# Redesigning a minibinder against an Omnitrophica radical SAM-associated protein

The target was a TIGR03936 family radical SAM-associated protein from an Omnitrophica bacterium, or possibly one domain of it. Its site was a largely helical surface where hydrophobic side chains lay beside several arginines and an aspartate.

Target sequence: MVERIQLRVRFMKTGLMRYISHLDFVRLMHRVLRRAEIPYALTCGFNRHPKIKFGPALKLGKEGEVETTFFLASRVDADEFKKKMEGQLTNDIRIVDIFYEK

Starting minibinder, 74 residues: NDFLASLSPDDLSLLFSEGLRLALRALEQLQKAGASPAAIRRAERAVARAGKRKERRDRRRNPPELEAYEDFNQ

Structure prediction before any mutation:
């Protein structure tokens, strides 16, 4: 298997974003990646989409953190990634930790 | 609610069903009126229920292959 570029990102969901479902959070992340022009990797198979690993879903209405791993086609400076992504999000979803997985 | 106005039309439509928006509007009205903490908590629970209804509806409409959006380690 070719080694993949994996960027770990912890999001904080607050405010009204506490009331969106995990499925909607996934869909939002797909849209935000495209709008931010992030060089994301695609999944294999018939219905190709950005390759993202999501950690445990939060209970609807709860404030908290969502762990993610973004698989990228090329490296992006972590601060640049944060700036680009948060530019496409409201203040109710922020990045509180970000690093490349070894 | 300035937050909803800050969303793009596409994001608003994706994330907030009409029922969810109505529940959020009702919560906002109670907050503006200075309603009791108990009334606010009841309205917040109503918002959460509306969010769950949207989630259940979306799952019924999504084909089983949509679980692949949550598939890890592909």
């Amino acid at each position: 298997m070719v080694e993949r570029i994996q960027l770990r990102v912890r999001f904080m969901k607050t405010g009204l974003m506490r009331y969106i479902s995990h499925l909607d959070f996934v869909r939002l992340m797909h849209r935000v990646l495209r709008r931010a022009e992030i060089p994301y990797a695609l999944t294999c198979g018939f219905n190709r989409h950005p390759k993202i690993k999501f950690g445990p879903a939060l209970k609807l209405g709860k404030e908290g953190e969502v762990e993610t791993t973004f698989f990228l086609a090329s490296r992006v400076d972590a601060d640049e990634f944060k700036k680009k992504m948060e530019g496409q999000l409201t203040n109710d979803i922020r990045i509180v930790d970000i690093f490349y997985e070894k | 609610n300035d937050f909803l106005a800050s969303l793009s039309p596409d994001d608003l439509s994706l994330l907030f069903s009409e029922g969810l928006r109505l529940a959020l509007r009702a919560l906002e009205q109670l907050q503006k009126a200075g309603a009791s903490p108990a009334a606010i908590r009841r309205a917040e629970r109503a918002v959460a229920r509306a969010g769950k209804r949207k989630e259940r509806r979306d799952r019924r409409r999504n084909p089983p292959e949509l679980e692949a959006y949550e598939d890890f380690n592909q």

All structures and binding outcomes here were predicted computationally, and none was measured.

In the starting model, binder helix 2 laid L14 against target R27 and R31, and L15 against target M17, I20, D24 and L28. Helices 1 and 3 met target L16, while helix 4 ran past target Y19, S21, D24 and R27. This design served as the first lead. All changes below are to the binder.

## 1. D10Y/E44K

D10, in helix 2, made a backbone hydrogen bond to target R31, and E44, in helix 4, grazed target Y19. Predicted affinity decreased sharply, and the candidate was dropped. It could not be placed reliably on the target, so the contacts could not show whether the added bulk or the reversed charge was responsible.

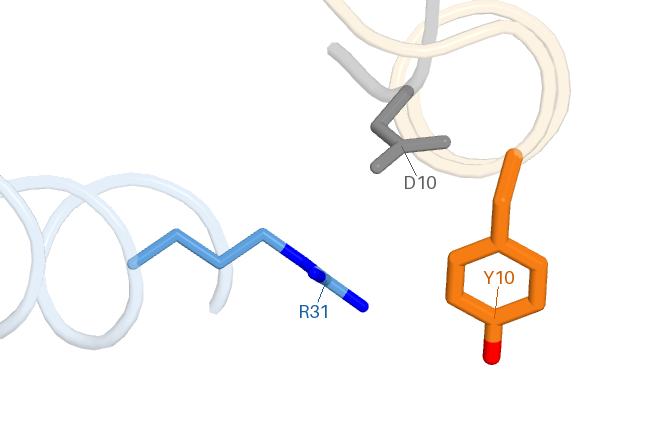
D10Y beside target R31, with the old side chain in gray, the new one in orange and the target in blue. Here and below, any dashes link polar atoms that lie close in one sampled model; the text goes by what most predictions agree on, which may be fewer bonds.

## 2. F3L/D11T

F3, in helix 1, rested on target L16, M17, T90 and D92, while D11, in helix 2, formed a salt bridge with target R35. Predicted affinity was lower, so the current lead stayed.

L3 kept only target L16 and T90. T11 lay against target R31 with no salt bridge, and binder D10 lost its backbone hydrogen bond. Either the reduced packing or the missing polar interactions could explain the decline.

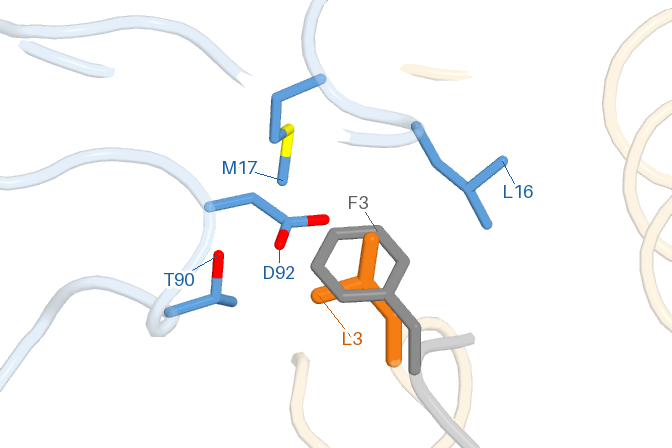
F3L with target L16, M17, T90 and D92.

## 3. E44F/D58Y

Two acids in helix 4 became aromatic. E44 had only brushed target Y19, whereas D58 paired with target R27 but also sat near the like charge of target D24. The changes were predicted to destabilize the complex greatly and were discarded. No dependable pose emerged. A ring may have crowded either position, but the two effects could not be separated.

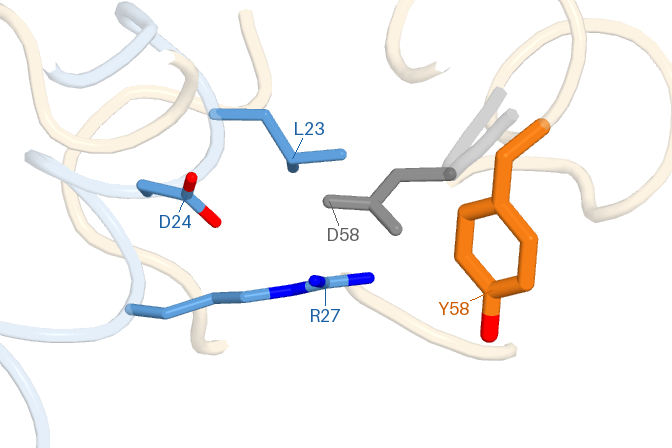
D58Y, overlaid on the lead's pose, with target L23, D24 and R27.

## 4. S6Q

S6, in helix 1, made glancing contact with target T90. Predicted affinity was essentially unchanged with glutamine, and serine was retained. The longer side chain found no steady partner, suggesting that this position contributed little to the interface.

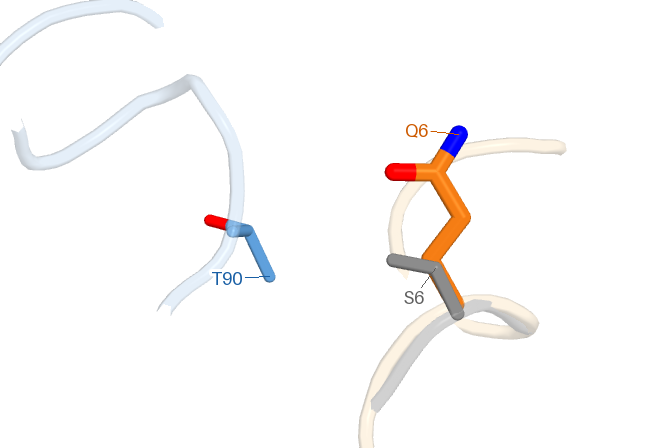
S6Q near target T90.

## 5. D11K/Q74M

This candidate reversed the charge of D11, the partner of target R35, and replaced the terminal Q74, which leaned on target K51. Predicted affinity was far lower, and neither change was kept.

The binding mode became uncertain. Lysine would trade a salt bridge for repulsion near target R31 and R35, a plausible cause, although it was not tested alone.

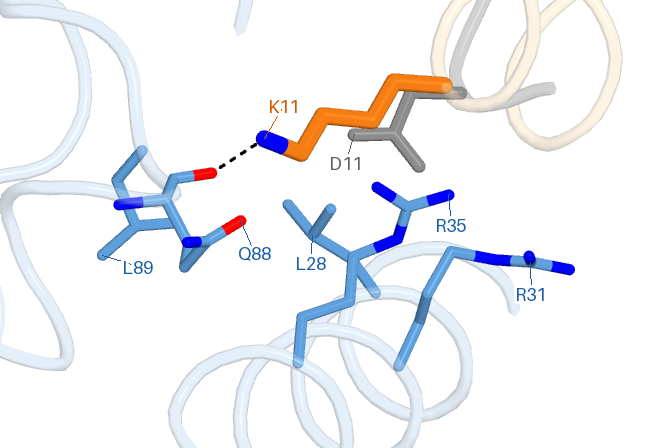
D11K among target L28, R31, R35, Q88 and L89.

## 6. F3S/Y69H

F3 covered the target patch of L16, M17, T90 and D92, and Y69, in the binder's C-terminal tail, skimmed target V26. The pair was predicted to be harmless but offered no gain, so the current lead stood.

S3 scarcely reached target L16, and H69 had no steady contact. Binder L7 and F16, however, picked up target M17, perhaps compensating for the missing ring. Since F3 appeared dispensable, D11T became the likelier source of the loss in candidate 2.

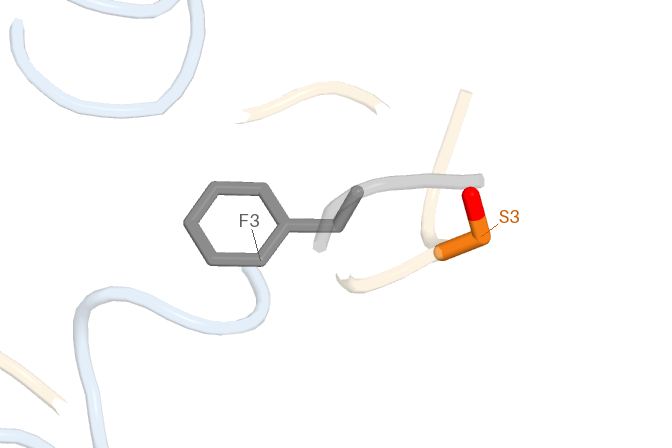
F3S, with the old binder overlaid on the new pose and no target residue close enough to draw.

## 7. Q74I

Q74, which lay against target K51, was now changed alone. Predicted affinity held about level, and the change was not adopted. I74 made no lasting contact, so the terminal interaction was probably worth little. That also pointed toward D11K as the trouble in candidate 5.

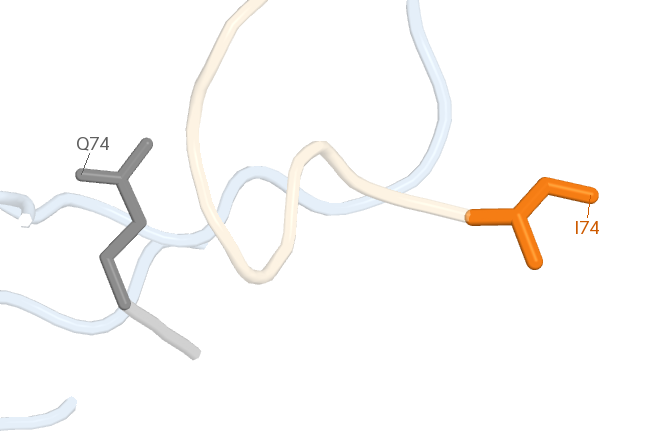
Q74I, with the old binder superposed on the new pose and no target residue within drawing range.

## 8. L24E/Y69H

L24, in helix 3, packed against target L16, while Y69 lightly touched target V26. This combination was predicted to be very harmful and was set aside.

There was no trustworthy pose to inspect. Because Y69H had been tolerated in candidate 6, suspicion fell on L24E: pressing a carboxylate against a leucine would strip away its water without supplying a polar partner.

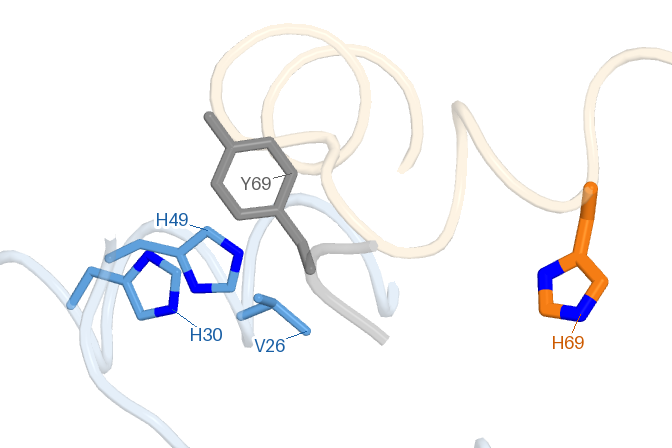
Y69H, overlaid on the lead's pose, with target V26, H30 and H49.

## 9. L20F/D58S

L20, in helix 3, only just reached target Y19. D58 was caught between attraction to target R27 and repulsion from target D24. Predicted affinity increased greatly, and this candidate became the current lead.

F20 packed against target Y19, and S58 hydrogen-bonded to both target D24 and R27. Binder D11 and L14 also gained contact with target L28, while F3 lost target T90. The ring probably covered the tyrosine better, and a small hydroxyl, able to donate and accept hydrogen bonds, seemed suited to neighbours of opposite charge. Neither change could be credited separately.

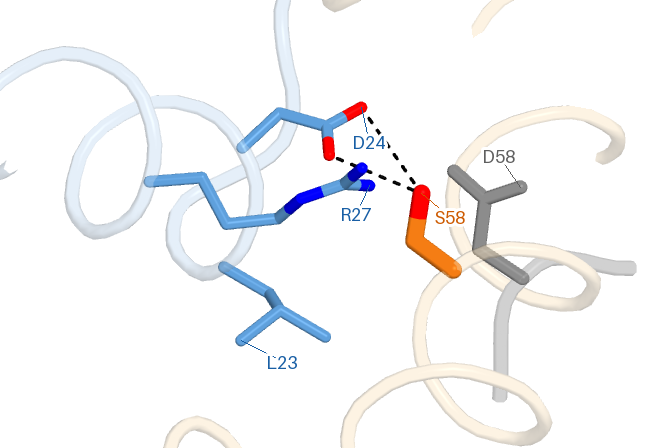
D58S with target L23, D24 and R27.

## 10. N62S/F72D

In the new lead's tail, N62 rested on target R27, and F72 on target K53, F54 and G55. Predicted affinity hardly moved, and the changes were not carried forward.

S62 merely grazed target L23 and R27, D72 had no stable partner, and binder E65 gained a hydrogen bond to target N47. The tail seemed able to exchange one set of contacts for another at little cost.

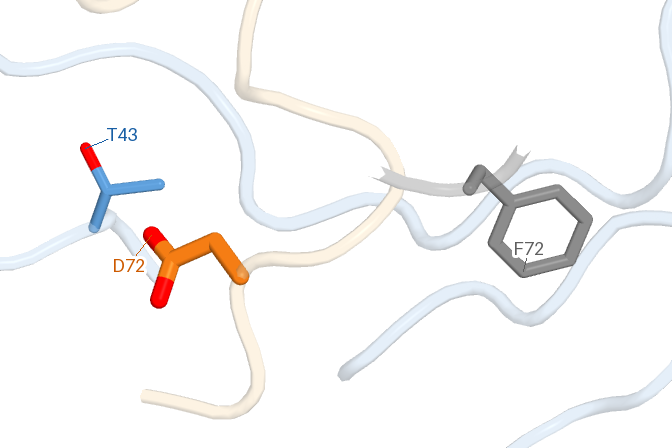
F72D near target T43, with the old binder overlaid on the new pose.

## 11. D11H/E55N

D11 now touched target L28 as well as bridging to target R35, and E55, in helix 4, lay against target S21. Replacing both was predicted to destabilize the complex severely, leaving the current lead in place.

The candidate had no convincing pose. It was the third substitution of D11 to accompany a loss, consistent with a need for the carboxylate, though each had come with a second change.

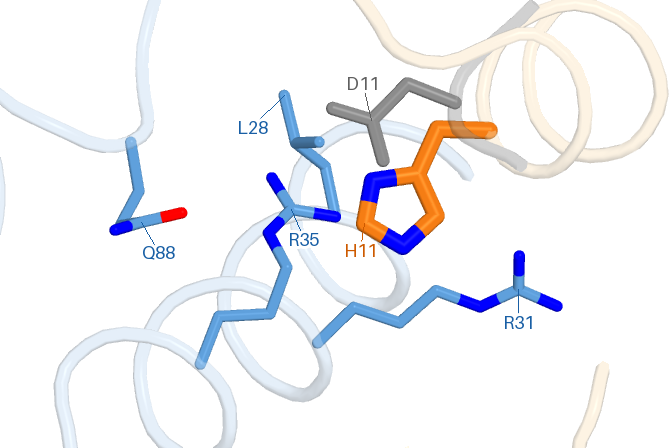
D11H, overlaid on the lead's pose, with target L28, R31, R35 and Q88.

## 12. N73D

N73, near the binder's C-terminus, had no consistent contact with the target. The change was predicted to be neutral and was left out. D73 brushed target K53 without forming a salt bridge, presumably too loose an encounter for the opposite charges to matter.

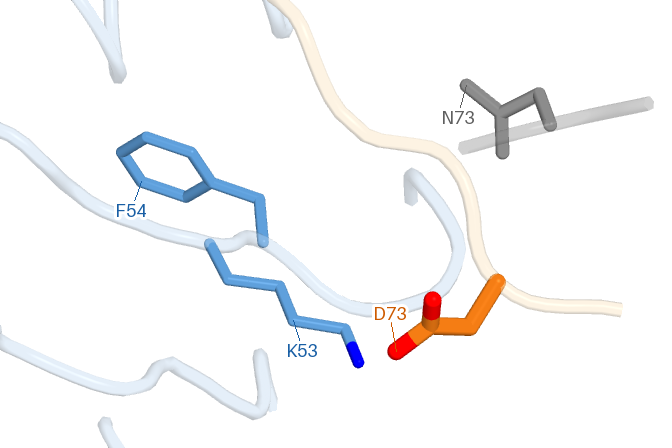
N73D near target K53 and F54, with the old binder superposed on the new pose.

## 13. L14Y/E65Y

L14 nestled against target R27, L28 and R31, whereas E65, in the tail, had no steady partner. Predicted affinity was much lower, and both tyrosines were rejected.

The binder shifted. Y14 kept the two arginines but lost target L28, and binder L15 came away from target M17 and I20. New contacts, including Y65 on target L23 and H30 and a salt bridge from D11 to target R31, did not compensate. The larger residue at position 14 may have levered helix 2 off its hydrophobic seat.

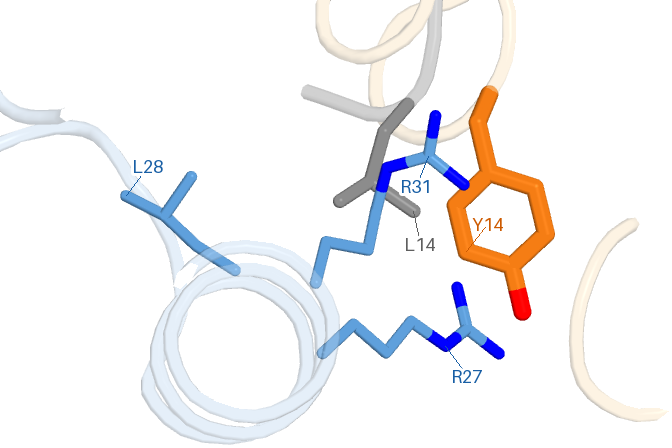
L14Y with target R27, L28 and R31.

## 14. E28I/E55Y

E28, in helix 3, contacted target L16, and E55 contacted target S21. Predicted affinity decreased steeply, so both glutamates stayed.

With no reliable pose, the cause remained open. Both candidates that altered E55 had fared badly, hinting that glutamate suited this spot, but neither isolated it.

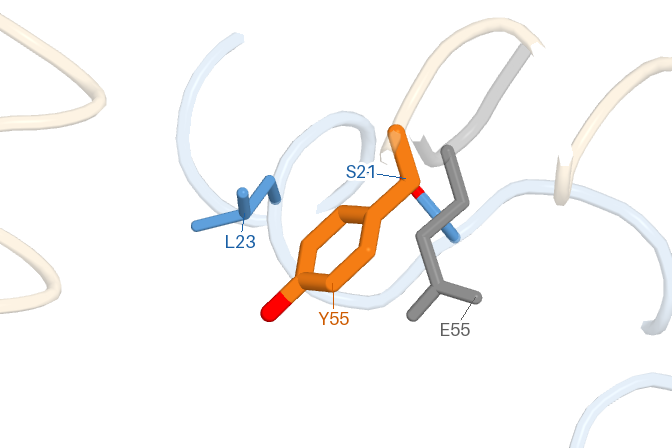
E55Y with target S21 and L23.

## 15. G51A

G51, in helix 4, made only faint contact with target Y19 and L60. Alanine was predicted to be helpful, and it joined L20F/D58S in the current lead.

The added methyl group packed against both target residues. Binder E44 gained a salt bridge to target R18 and L7 reached target M17, although A48 loosened from target Y19. Alanine probably filled a small gap, and its greater helix propensity may also have steadied helix 4.

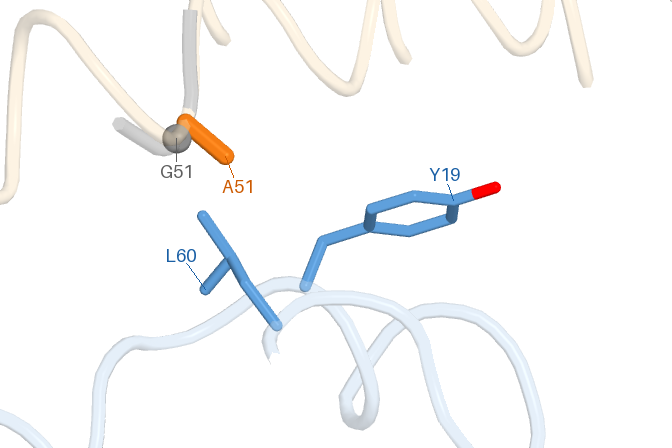
G51A with target Y19 and L60.

## 16. A48L/E67Y

A48, a helical turn from A51, now scarcely touched target Y19 and L60, while E67, in the tail, skimmed target H49. Predicted affinity was higher, and both changes entered the current lead.

L48 packed against target Y19 and L60, and Y67 settled on target R27 and H30. Binder D10 lost its backbone hydrogen bond to target R31, and D11 its contact with target L28. The added packing apparently outweighed those losses, though either change could have supplied the benefit.

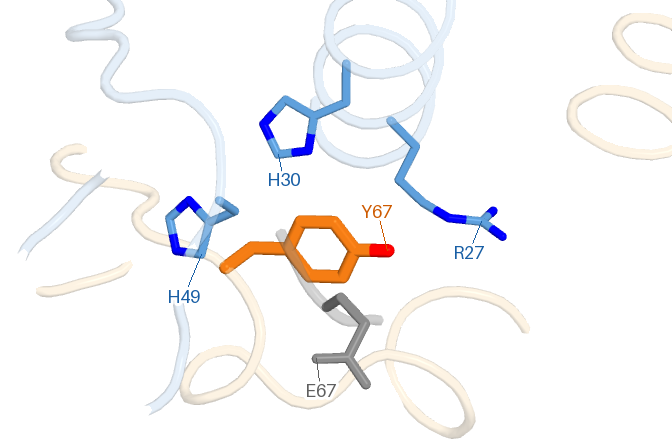
E67Y with target R27, H30 and H49, with the old binder overlaid on the new pose.

## 17. E44K/A68V

E44 formed a salt bridge with target R18, and A68, in the tail, lightly touched target H49 and I52. The pair was predicted to be harmful, and the current lead was retained.

Neither new residue held a steady contact, and the pose shifted. The binder gained some contacts, including L4 on target L16, but L7, E28 and N62 lost their packing on target M17, L16 and R27, respectively. Charge reversal beside an arginine was the likelier cause, although the valine could not be cleared.

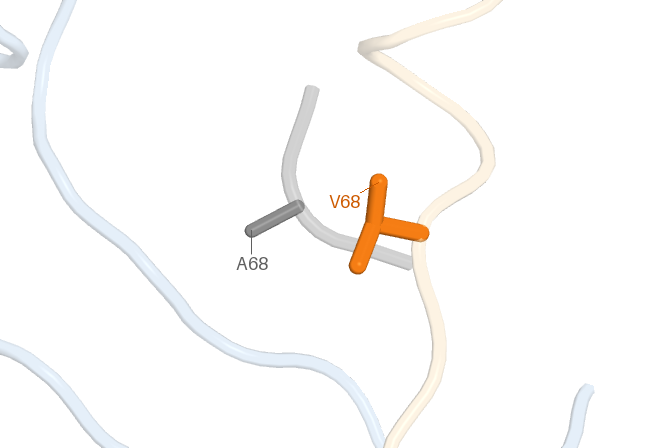
A68V, with the old binder overlaid on the new pose and no target residue near enough to show.

## What this target wants from a binder

The best design was candidate 16, carrying L20F/A48L/G51A/D58S/E67Y. Its predicted affinity was far higher than that of the start, and its interface was modelled with confidence.

Final sequence: NDFLASLSPDDLSLLFSEGFRLALRALEQLQKAGASPAAIRRAERAVLRAAKRKERRSRRRNPPELYAYEDFNQ

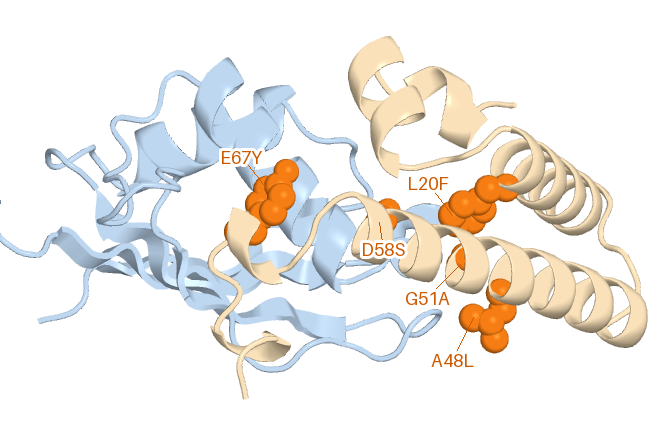
The final complex, with the target in pale blue, the binder in pale orange and side chains that differ from the start as orange spheres.

The predictions favored two hydrophobic patches. In one, binder L14 and L15 together covered target M17, I20 and L28. In the other, binder F20, V47, L48 and A51 gathered around target Y19, with the last two also reaching target L60. G51A was the only gain traced to a single change. Nearby, target L16 appeared to prefer a nonpolar partner at binder position 24.

Around these patches, the predictions favored acids at binder positions 11 and 44, facing target R35 and R18. Binder K54 paired with target D24, and E55 stayed against target S21. At position 58, where the target presented both charges, a small neutral serine appeared suitable, and it ended up hydrogen-bonded to target D24. Binder Y67 added aromatic packing on target R27 and H30, while positions 3, 6 and 72 to 74 seemed tolerant of change.

The changes to avoid, inferred from paired substitutions, were removing the acids at 11, 44 or 55, placing a charge at 24, and putting a bulky ring at 10, 14 or 58.